The starting design is a helical minibinder of 87 residues, set against the carrier domain of nonribosomal peptide synthetase 9 from Aspergillus fumigatus.

Target: APSNRVEQDLQRVWEQILGILLDSVGVEDSFFHLGGDSIIAMQVVAEARSRGLDHSVQDINQLKTIKAIANKIGDVQ

Starting binder: SEEEEIERLVARAEELLRELELYGVPEYAYYMLEVFFEYFEEVVRARREDPGYEREFRRVRRLLEEQIRRVEREIERARRRREREAQ

Structure prediction before any mutation:
């Protein structure tokens, strides 16, 4: 379960873009195991930026999970 | 040449990002083009160092071209709306 606002917001974005049921994406689930790919990652990054969460496709490729990406976003803030 | 084609695609994407700001096109369309363009540039650089990126380059190039066409349609819709409101 998400432990902070950034994790919650990323969970909502991933569920919206991947078409997954609300509250079904775990913060330690791999984006790619959930069916994500680079094209979906671009959509996720764009949607996240519209909500004020700035990261990149490479961040998803390298970090893979909501928890890791949220930690990076929080550190840069 | 391919290099010239890449340069034209980059220039077009940059031009459209400026136009999106002028026409007040939906924020999502701007971020989609921005992210596709950024990733395309990264893949172009990565491909120069690693031929294994060739398939990703072709995929992302195609997607950027499609996004450019989508943005062009959105700008045209916005221009038409402004013309109607000005009457």
């Amino acid at each position: 379960a998400p432990s902070n606002r950034v994790e919650q917001d990323l969970q909502r974005v991933w569920e919206q873009i991947l078409g997954i049921l609300l509250d079904s994406v775990g913060v330690e689930d791999s984006f790619f195991h959930l069916g994500g790919d680079s094209i979906i990652a671009m959509q996720v990054v764009a949607e996240a930026r519209s909500r004020g969460l700035d990261h990149s496709v490479q961040d998803i490729n390298q970090l893979k999970t909501i928890k890791a990406i949220a930690n990076k976003i929080g550190d840069v803030q | 040449s391919e290099e010239e084609e890449i340069e034209r695609l980059v220039a077009r994407a940059e031009e459209l990002l400026r136009e999106l700001e002028l026409y007040g096109v939906p924020e999502y369309a701007y971020y989609m083009l921005e992210v596709f363009f950024e990733y395309f540039e990264e893949v172009v650089r990565a491909r120069r160092e690693d031929p294994g990126y060739e398939r990703e380059f072709r995929r992302v190039r195609r997607l950027l071209e499609e996004q450019i066409r989508r943005v062009e349609r959105e700008i045209e819709r916005a221009r038409r709306r402004r013309e109607r409101e000005a009457q």

The binder's second helix lies along the target's Met42, Val45, Ala46 and Arg49, while its third reaches the target's Asp37, Ser38 and Ile39. All structures and binding effects here are computed, not measured. Each trial changes the best binder so far, called the parent.

## Trial 1

Val35Asp replaces a second-helix valine nestled among the target's Met42, Val45, Ala46 and Arg49. With this change, contact with the target should weaken sharply. No reliable pose emerges, probably because burying a charge in this largely nonpolar patch is costly.

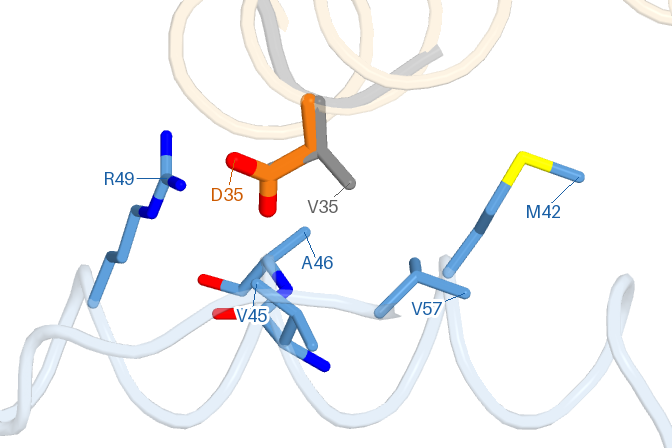
Val35Asp overlaid on the parent's pose near target Met42, Val45, Ala46 and Arg49, with the old side chain gray, the new orange and target residues blue. Dashes in these pictures mark polar contacts in a single prediction; a bond that most other predictions lack is treated as absent in the text.

## Trial 2

Tyr28Arg/Phe37Leu changes two second-helix residues with no steady hold on the target. The predicted effect on binding is an improvement, and the variant becomes the parent. Arg28 grazes the target's Glu47, while Leu37 makes no steady contact. Charge attraction may help, but the two changes are not tested apart.

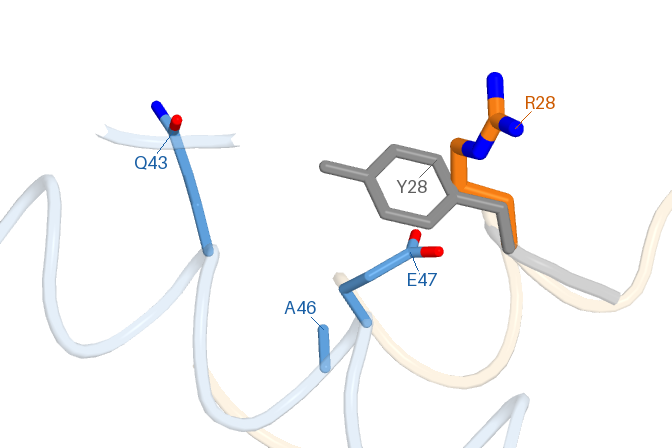
Tyr28Arg beside target Gln43, Ala46 and Glu47.

## Trial 3

Glu34Asp shortens a second-helix acid that forms a salt bridge with the target's Arg49. Against the parent, the variant loses on predicted affinity and is dropped. The bridge survives, so the contacts leave the loss unexplained; perhaps aspartate suits the helix less well.

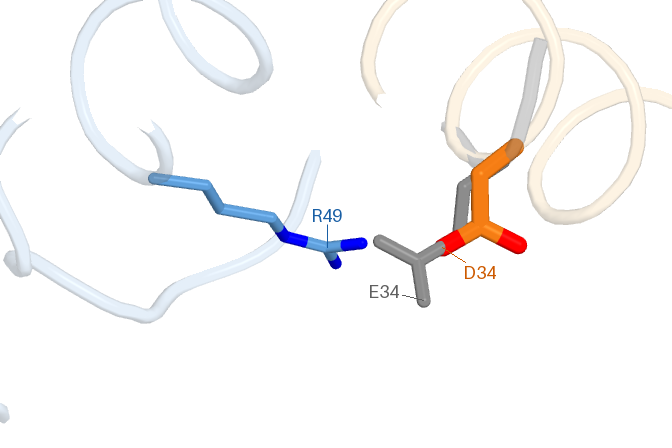
Glu34Asp with target Arg49.

## Trial 4

Leu20Met alters a first-helix residue with no steady target contact. When it is applied, binding should persist about unchanged, so the parent stays. Methionine also sits away from the target, which likely explains the indifference.

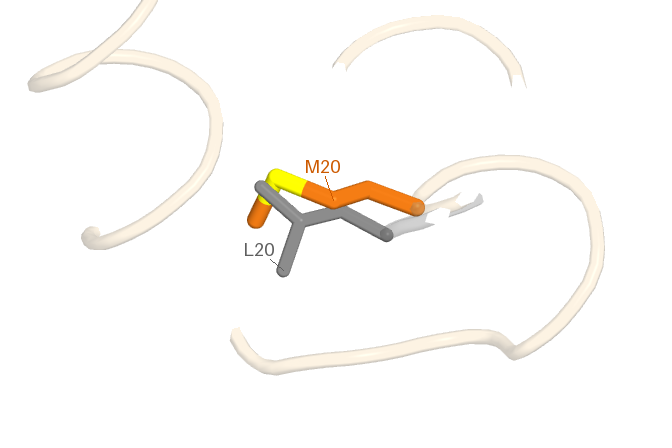
Leu20Met, with no target residue near enough to draw.

## Trial 5

Tyr31Gln/Glu56Asn replaces a second-helix ring resting on the target's Ala46, Arg49 and Ser50, and a third-helix acid hydrogen-bonded to its Ser38. The computed effect is a large reduction in binding, and the pair is discarded. The model finds no dependable pose. Disturbing both ends of the interface at once may be too much.

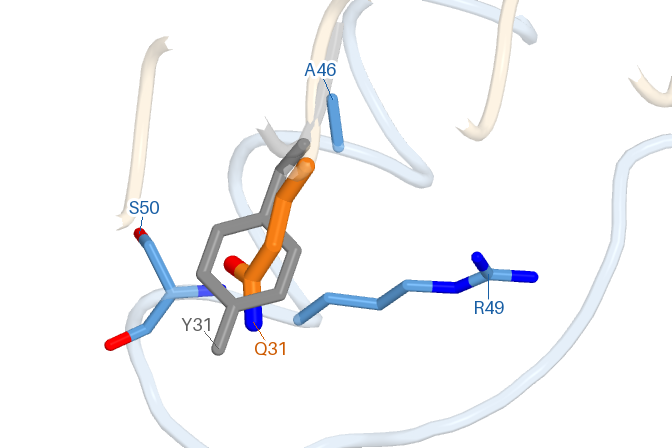
Tyr31Gln with target Ala46, Arg49 and Ser50.

## Trial 6

Glu38Ala removes the other second-helix acid paired with the target's Arg49. Against the parent, the variant loses heavily on modelled affinity and is set aside. Its placement becomes uncertain, suggesting that this salt bridge is an anchor for which the binder's Glu34 cannot compensate.

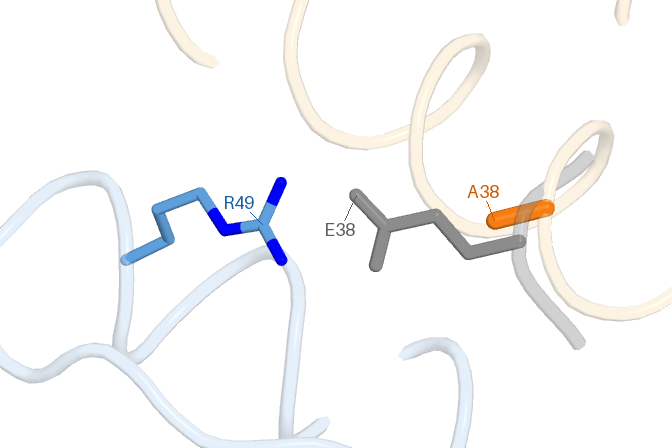
Glu38Ala with target Arg49.

## Trial 7

Val35Ile/Glu38Asp/Glu42Phe alters the second helix's central valine, an acid bridging to the target's Arg49, and an acid brushing its Gln58. With all three applied, contact should weaken greatly, and the parent stands. No convincing pose remains. Crowding at binder position 35 or shorter reach at 38 could contribute, but neither is isolated.

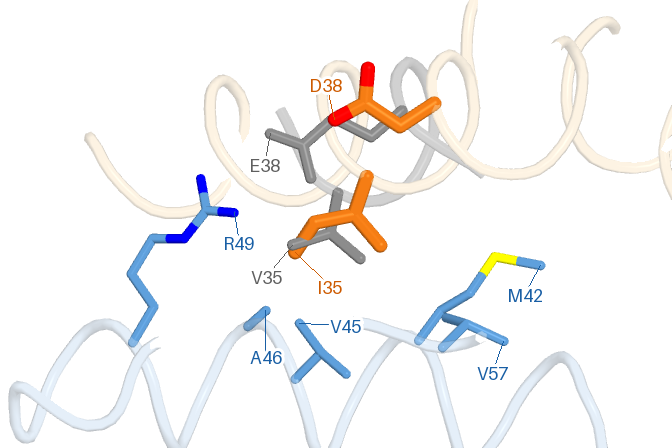
Val35Ile and Glu38Asp with target Met42, Val45, Ala46, Arg49 and Val57.

## Trial 8

Glu56Lys/Arg59Tyr changes two third-helix residues: the glutamate hydrogen-bonds to the target's Ser38, and the arginine pairs with its Asp37 and leans on its Ile39. The predicted effect is a reduction in binding, so neither is kept. Lys56 makes no steady contact, and Tyr59 retains only the Ile39 packing. The two lost polar links are the likely cost.

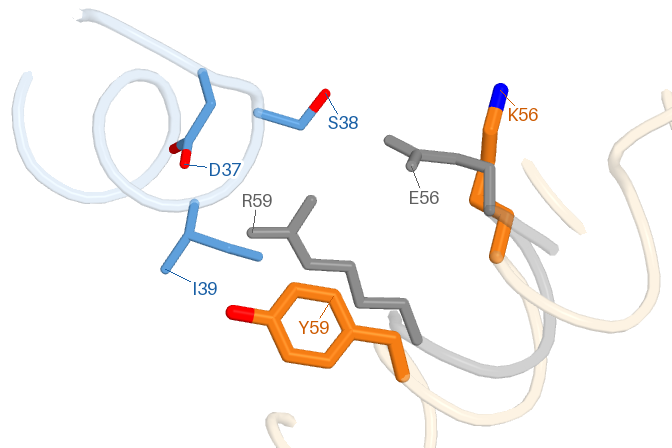
Glu56Lys and Arg59Tyr with target Asp37, Ser38 and Ile39.

## Trial 9

Glu56Lys/Leu63Met again replaces the partner of the target's Ser38, now along with a third-helix leucine touching its Ile39. The variant loses to the parent on computed affinity and is dropped. Met63 reaches both Ile39 and Met42 on the target, but Lys56 again lacks a partner. The added packing may not repay the missing hydrogen bond.

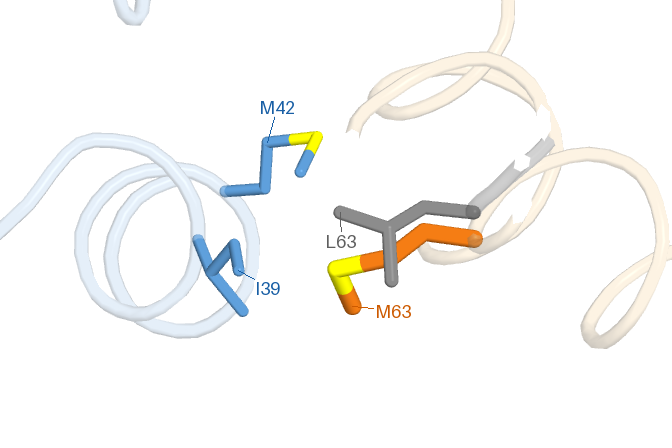
Leu63Met with target Ile39 and Met42.

## Trial 10

Glu42Asp/Leu63Tyr/Gln87Asn changes the acid skimming the target's Gln58, the leucine on its Ile39, and the binder's last residue, which has no steady contact. When these are applied, binding should strengthen, and all three enter the parent. Each keeps its former contacts or lack of them, so the gain has no clear source. Tyrosine might cover the target's Ile39 more broadly.

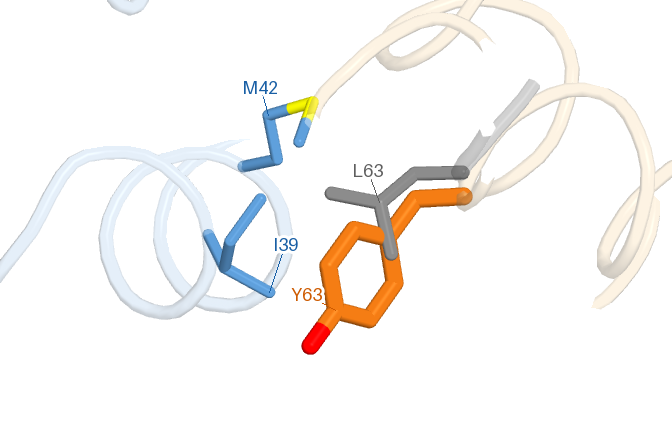
Leu63Tyr with target Ile39 and Met42.

## Trial 11

Tyr39Phe strips the hydroxyl from a second-helix ring lying against the target's Ser38, Met42 and Val57. The modelled effect is a reduction in binding, and tyrosine stays. Phenylalanine touches the same residues, so packing does not explain the loss. The hydroxyl may suit the patch's polar rim.

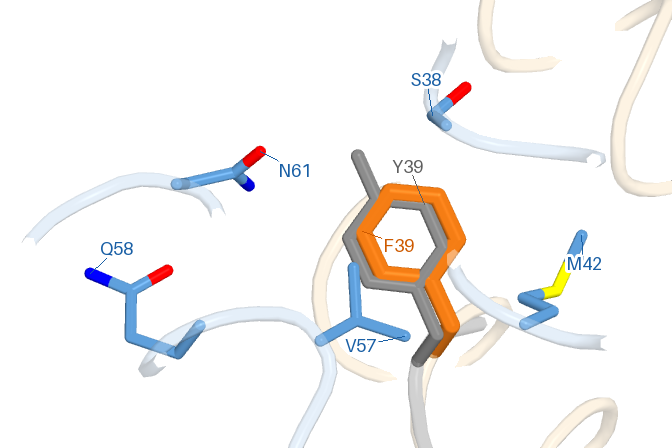
Tyr39Phe with target Ser38, Met42, Val57, Gln58 and Asn61.

## Trial 12

Val35Met lengthens the side chain seated among the target's Met42, Val45, Ala46 and Arg49. Against the parent, the variant loses badly on predicted affinity and is discarded. It has no trustworthy pose. Since methionine is also nonpolar, this spot seems to select for size and shape too.

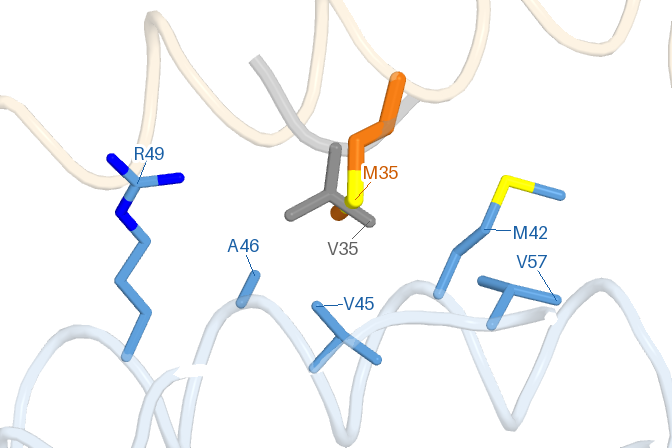
Val35Met with target Met42, Val45, Ala46, Arg49 and Val57.

## Trial 13

Val35Leu/Asp42Phe changes the same valine and the binder acid at the fringe of the target's Gln58. With both applied, contact should weaken severely, so the parent is retained. Again the pose is unresolved. Leucine may overfill the valine's space, though the phenylalanine could share the blame.

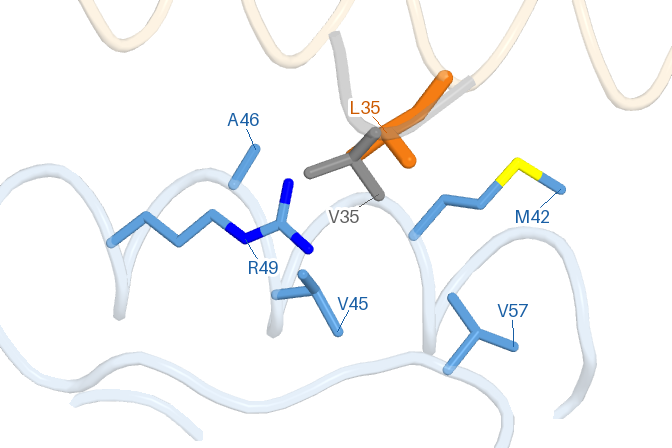
Val35Leu with target Met42, Val45, Ala46, Arg49 and Val57.

## Trial 14

Tyr31Phe/Glu34Lys alters the ring over the target's Ala46, Arg49 and Ser50, and an acid paired with that arginine. The expected effect is a reduction in binding, and neither is adopted. Phe31 preserves the packing, whereas Lys34 only brushes Arg49. Trading a salt bridge for like charges is the likelier cause.

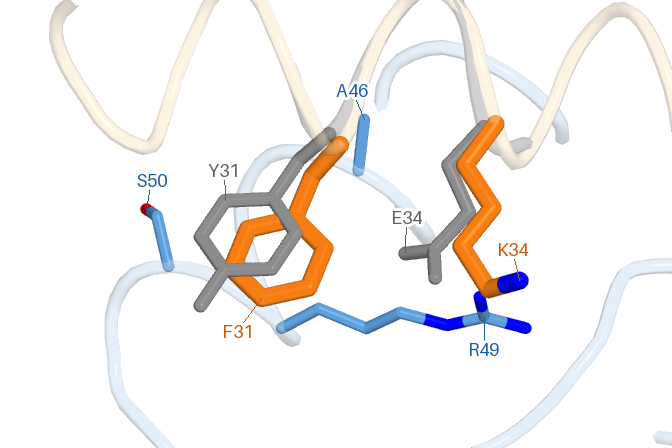
Tyr31Phe and Glu34Lys with target Ala46, Arg49 and Ser50.

## Trial 15

Phe36Ala removes a second-helix ring pressed against the target's Met42. The variant wins on predicted affinity and becomes the parent. Ala36 hardly reaches that methionine, but the binder's Val60 and Tyr63 now pack against it, while its Arg59 leaves the target's Ile39. Removing bulk apparently lets the third helix settle onto the methionine.

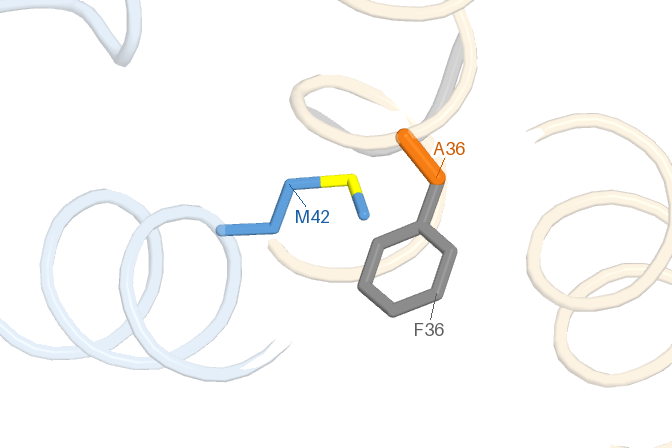
Phe36Ala with target Met42.

## Trial 16

Tyr31Gln/Ala36Ile/Arg59Tyr replaces the ring on the target's Ala46, Arg49 and Ser50, the alanine near its Met42, and the arginine bonded to its Asp37 and Ser38. When these are applied, binding should weaken, and the parent stays.

Gln31 loses Ser50, and the binder's Tyr39 loses Ser38. Ile36 and the binder's Met32 pack against Met42, while Tyr59 hydrogen-bonds to Asp37 and rests on Ser38 and Ile39. These additions may not offset the lost ring and salt bridge.

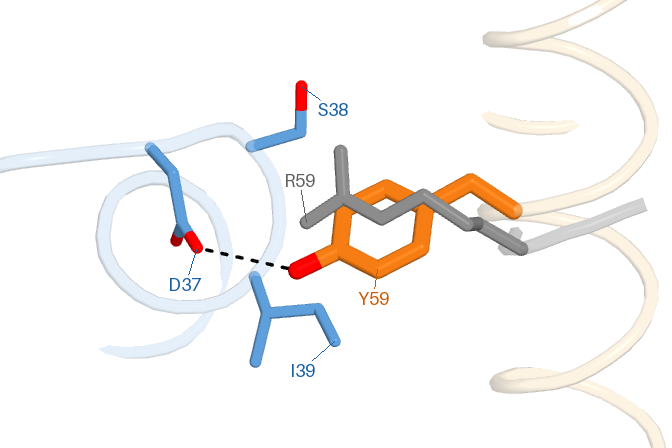
Arg59Tyr with target Asp37, Ser38 and Ile39.

## Trial 17

Arg28Lys/Glu34Ile/Tyr39Met changes second-helix residues that now form salt bridges with the target's Glu47 and Arg49, plus the ring on its Ser38, Met42 and Val57. The computed effect is a steep reduction in binding, and all are dropped. Both bridges fade to glancing contacts, Met39 misses Ser38, and the binder's Val60 leaves the target's Met42. The losses probably add up.

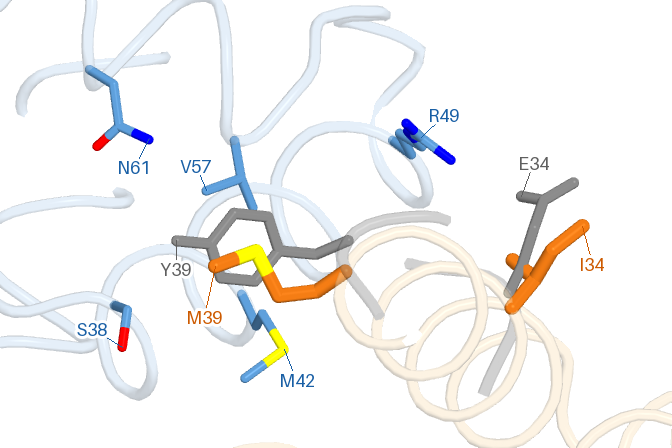
Glu34Ile and Tyr39Met with target Ser38, Met42, Arg49, Val57 and Asn61.

## Trial 18

Glu38Arg/Tyr63Leu reverses a charge paired with the target's Arg49 and shrinks the ring on its Ile39 and Met42. The variant falls far behind the parent on predicted affinity and is not kept. Leu63 holds both contacts, but Arg38 has none that last; the binder's Val35 also loses Arg49, and its Val60 loses Met42. The broken salt bridge is the leading suspect, given Glu38Ala.

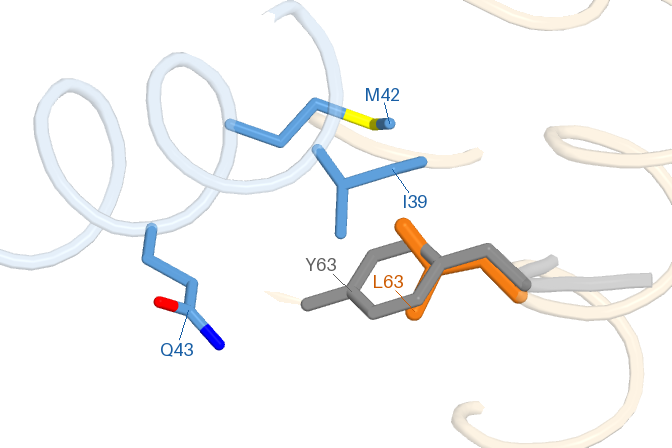
Tyr63Leu with target Ile39, Met42 and Gln43.

## The final design

The best design comes from trial 15 and carries Tyr28Arg/Phe36Ala/Phe37Leu/Glu42Asp/Leu63Tyr/Gln87Asn. It is predicted to bind far better than the start, with a confidently modelled interface.

Final binder: SEEEEIERLVARAEELLRELELYGVPERAYYMLEVALEYFEDVVRARREDPGYEREFRRVRRYLEEQIRRVEREIERARRRREREAN

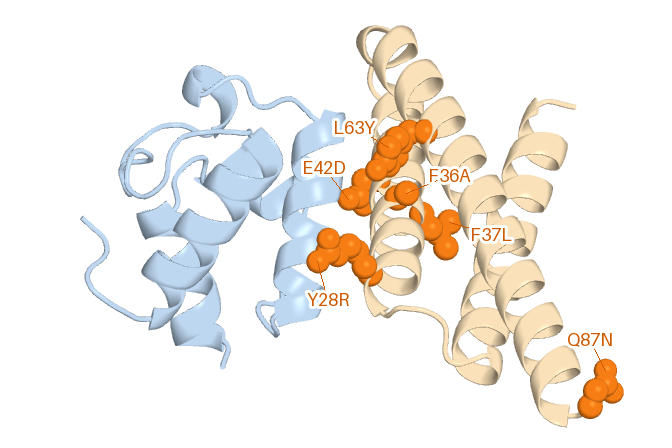
The final complex, with the target pale blue, the binder pale orange and side chains that differ from the start as orange spheres.

## What the target wants

At the center, the predictions favor a compact valine at binder position 35, flanked by Tyr39 on the target's Ser38, Met42 and Val57 and an aromatic residue at 31 over its Ala46, Arg49 and Ser50. A small residue at binder position 36 appears to let Val60 and Tyr63 close around the target's Met42.

Around this core they favor complementary polar groups. The target's Arg49 takes glutamates at binder positions 34 and especially 38. The binder's Arg28 meets Glu47, its Glu56 meets Ser38, and its Arg59 meets Asp37, although those three are only ever changed alongside other residues.

The predictions argue against charge or extra bulk at binder position 35, a bulky ring at 36, losing the hydroxyl at 39, and shortening, removing or reversing the acids that face the target's Arg49.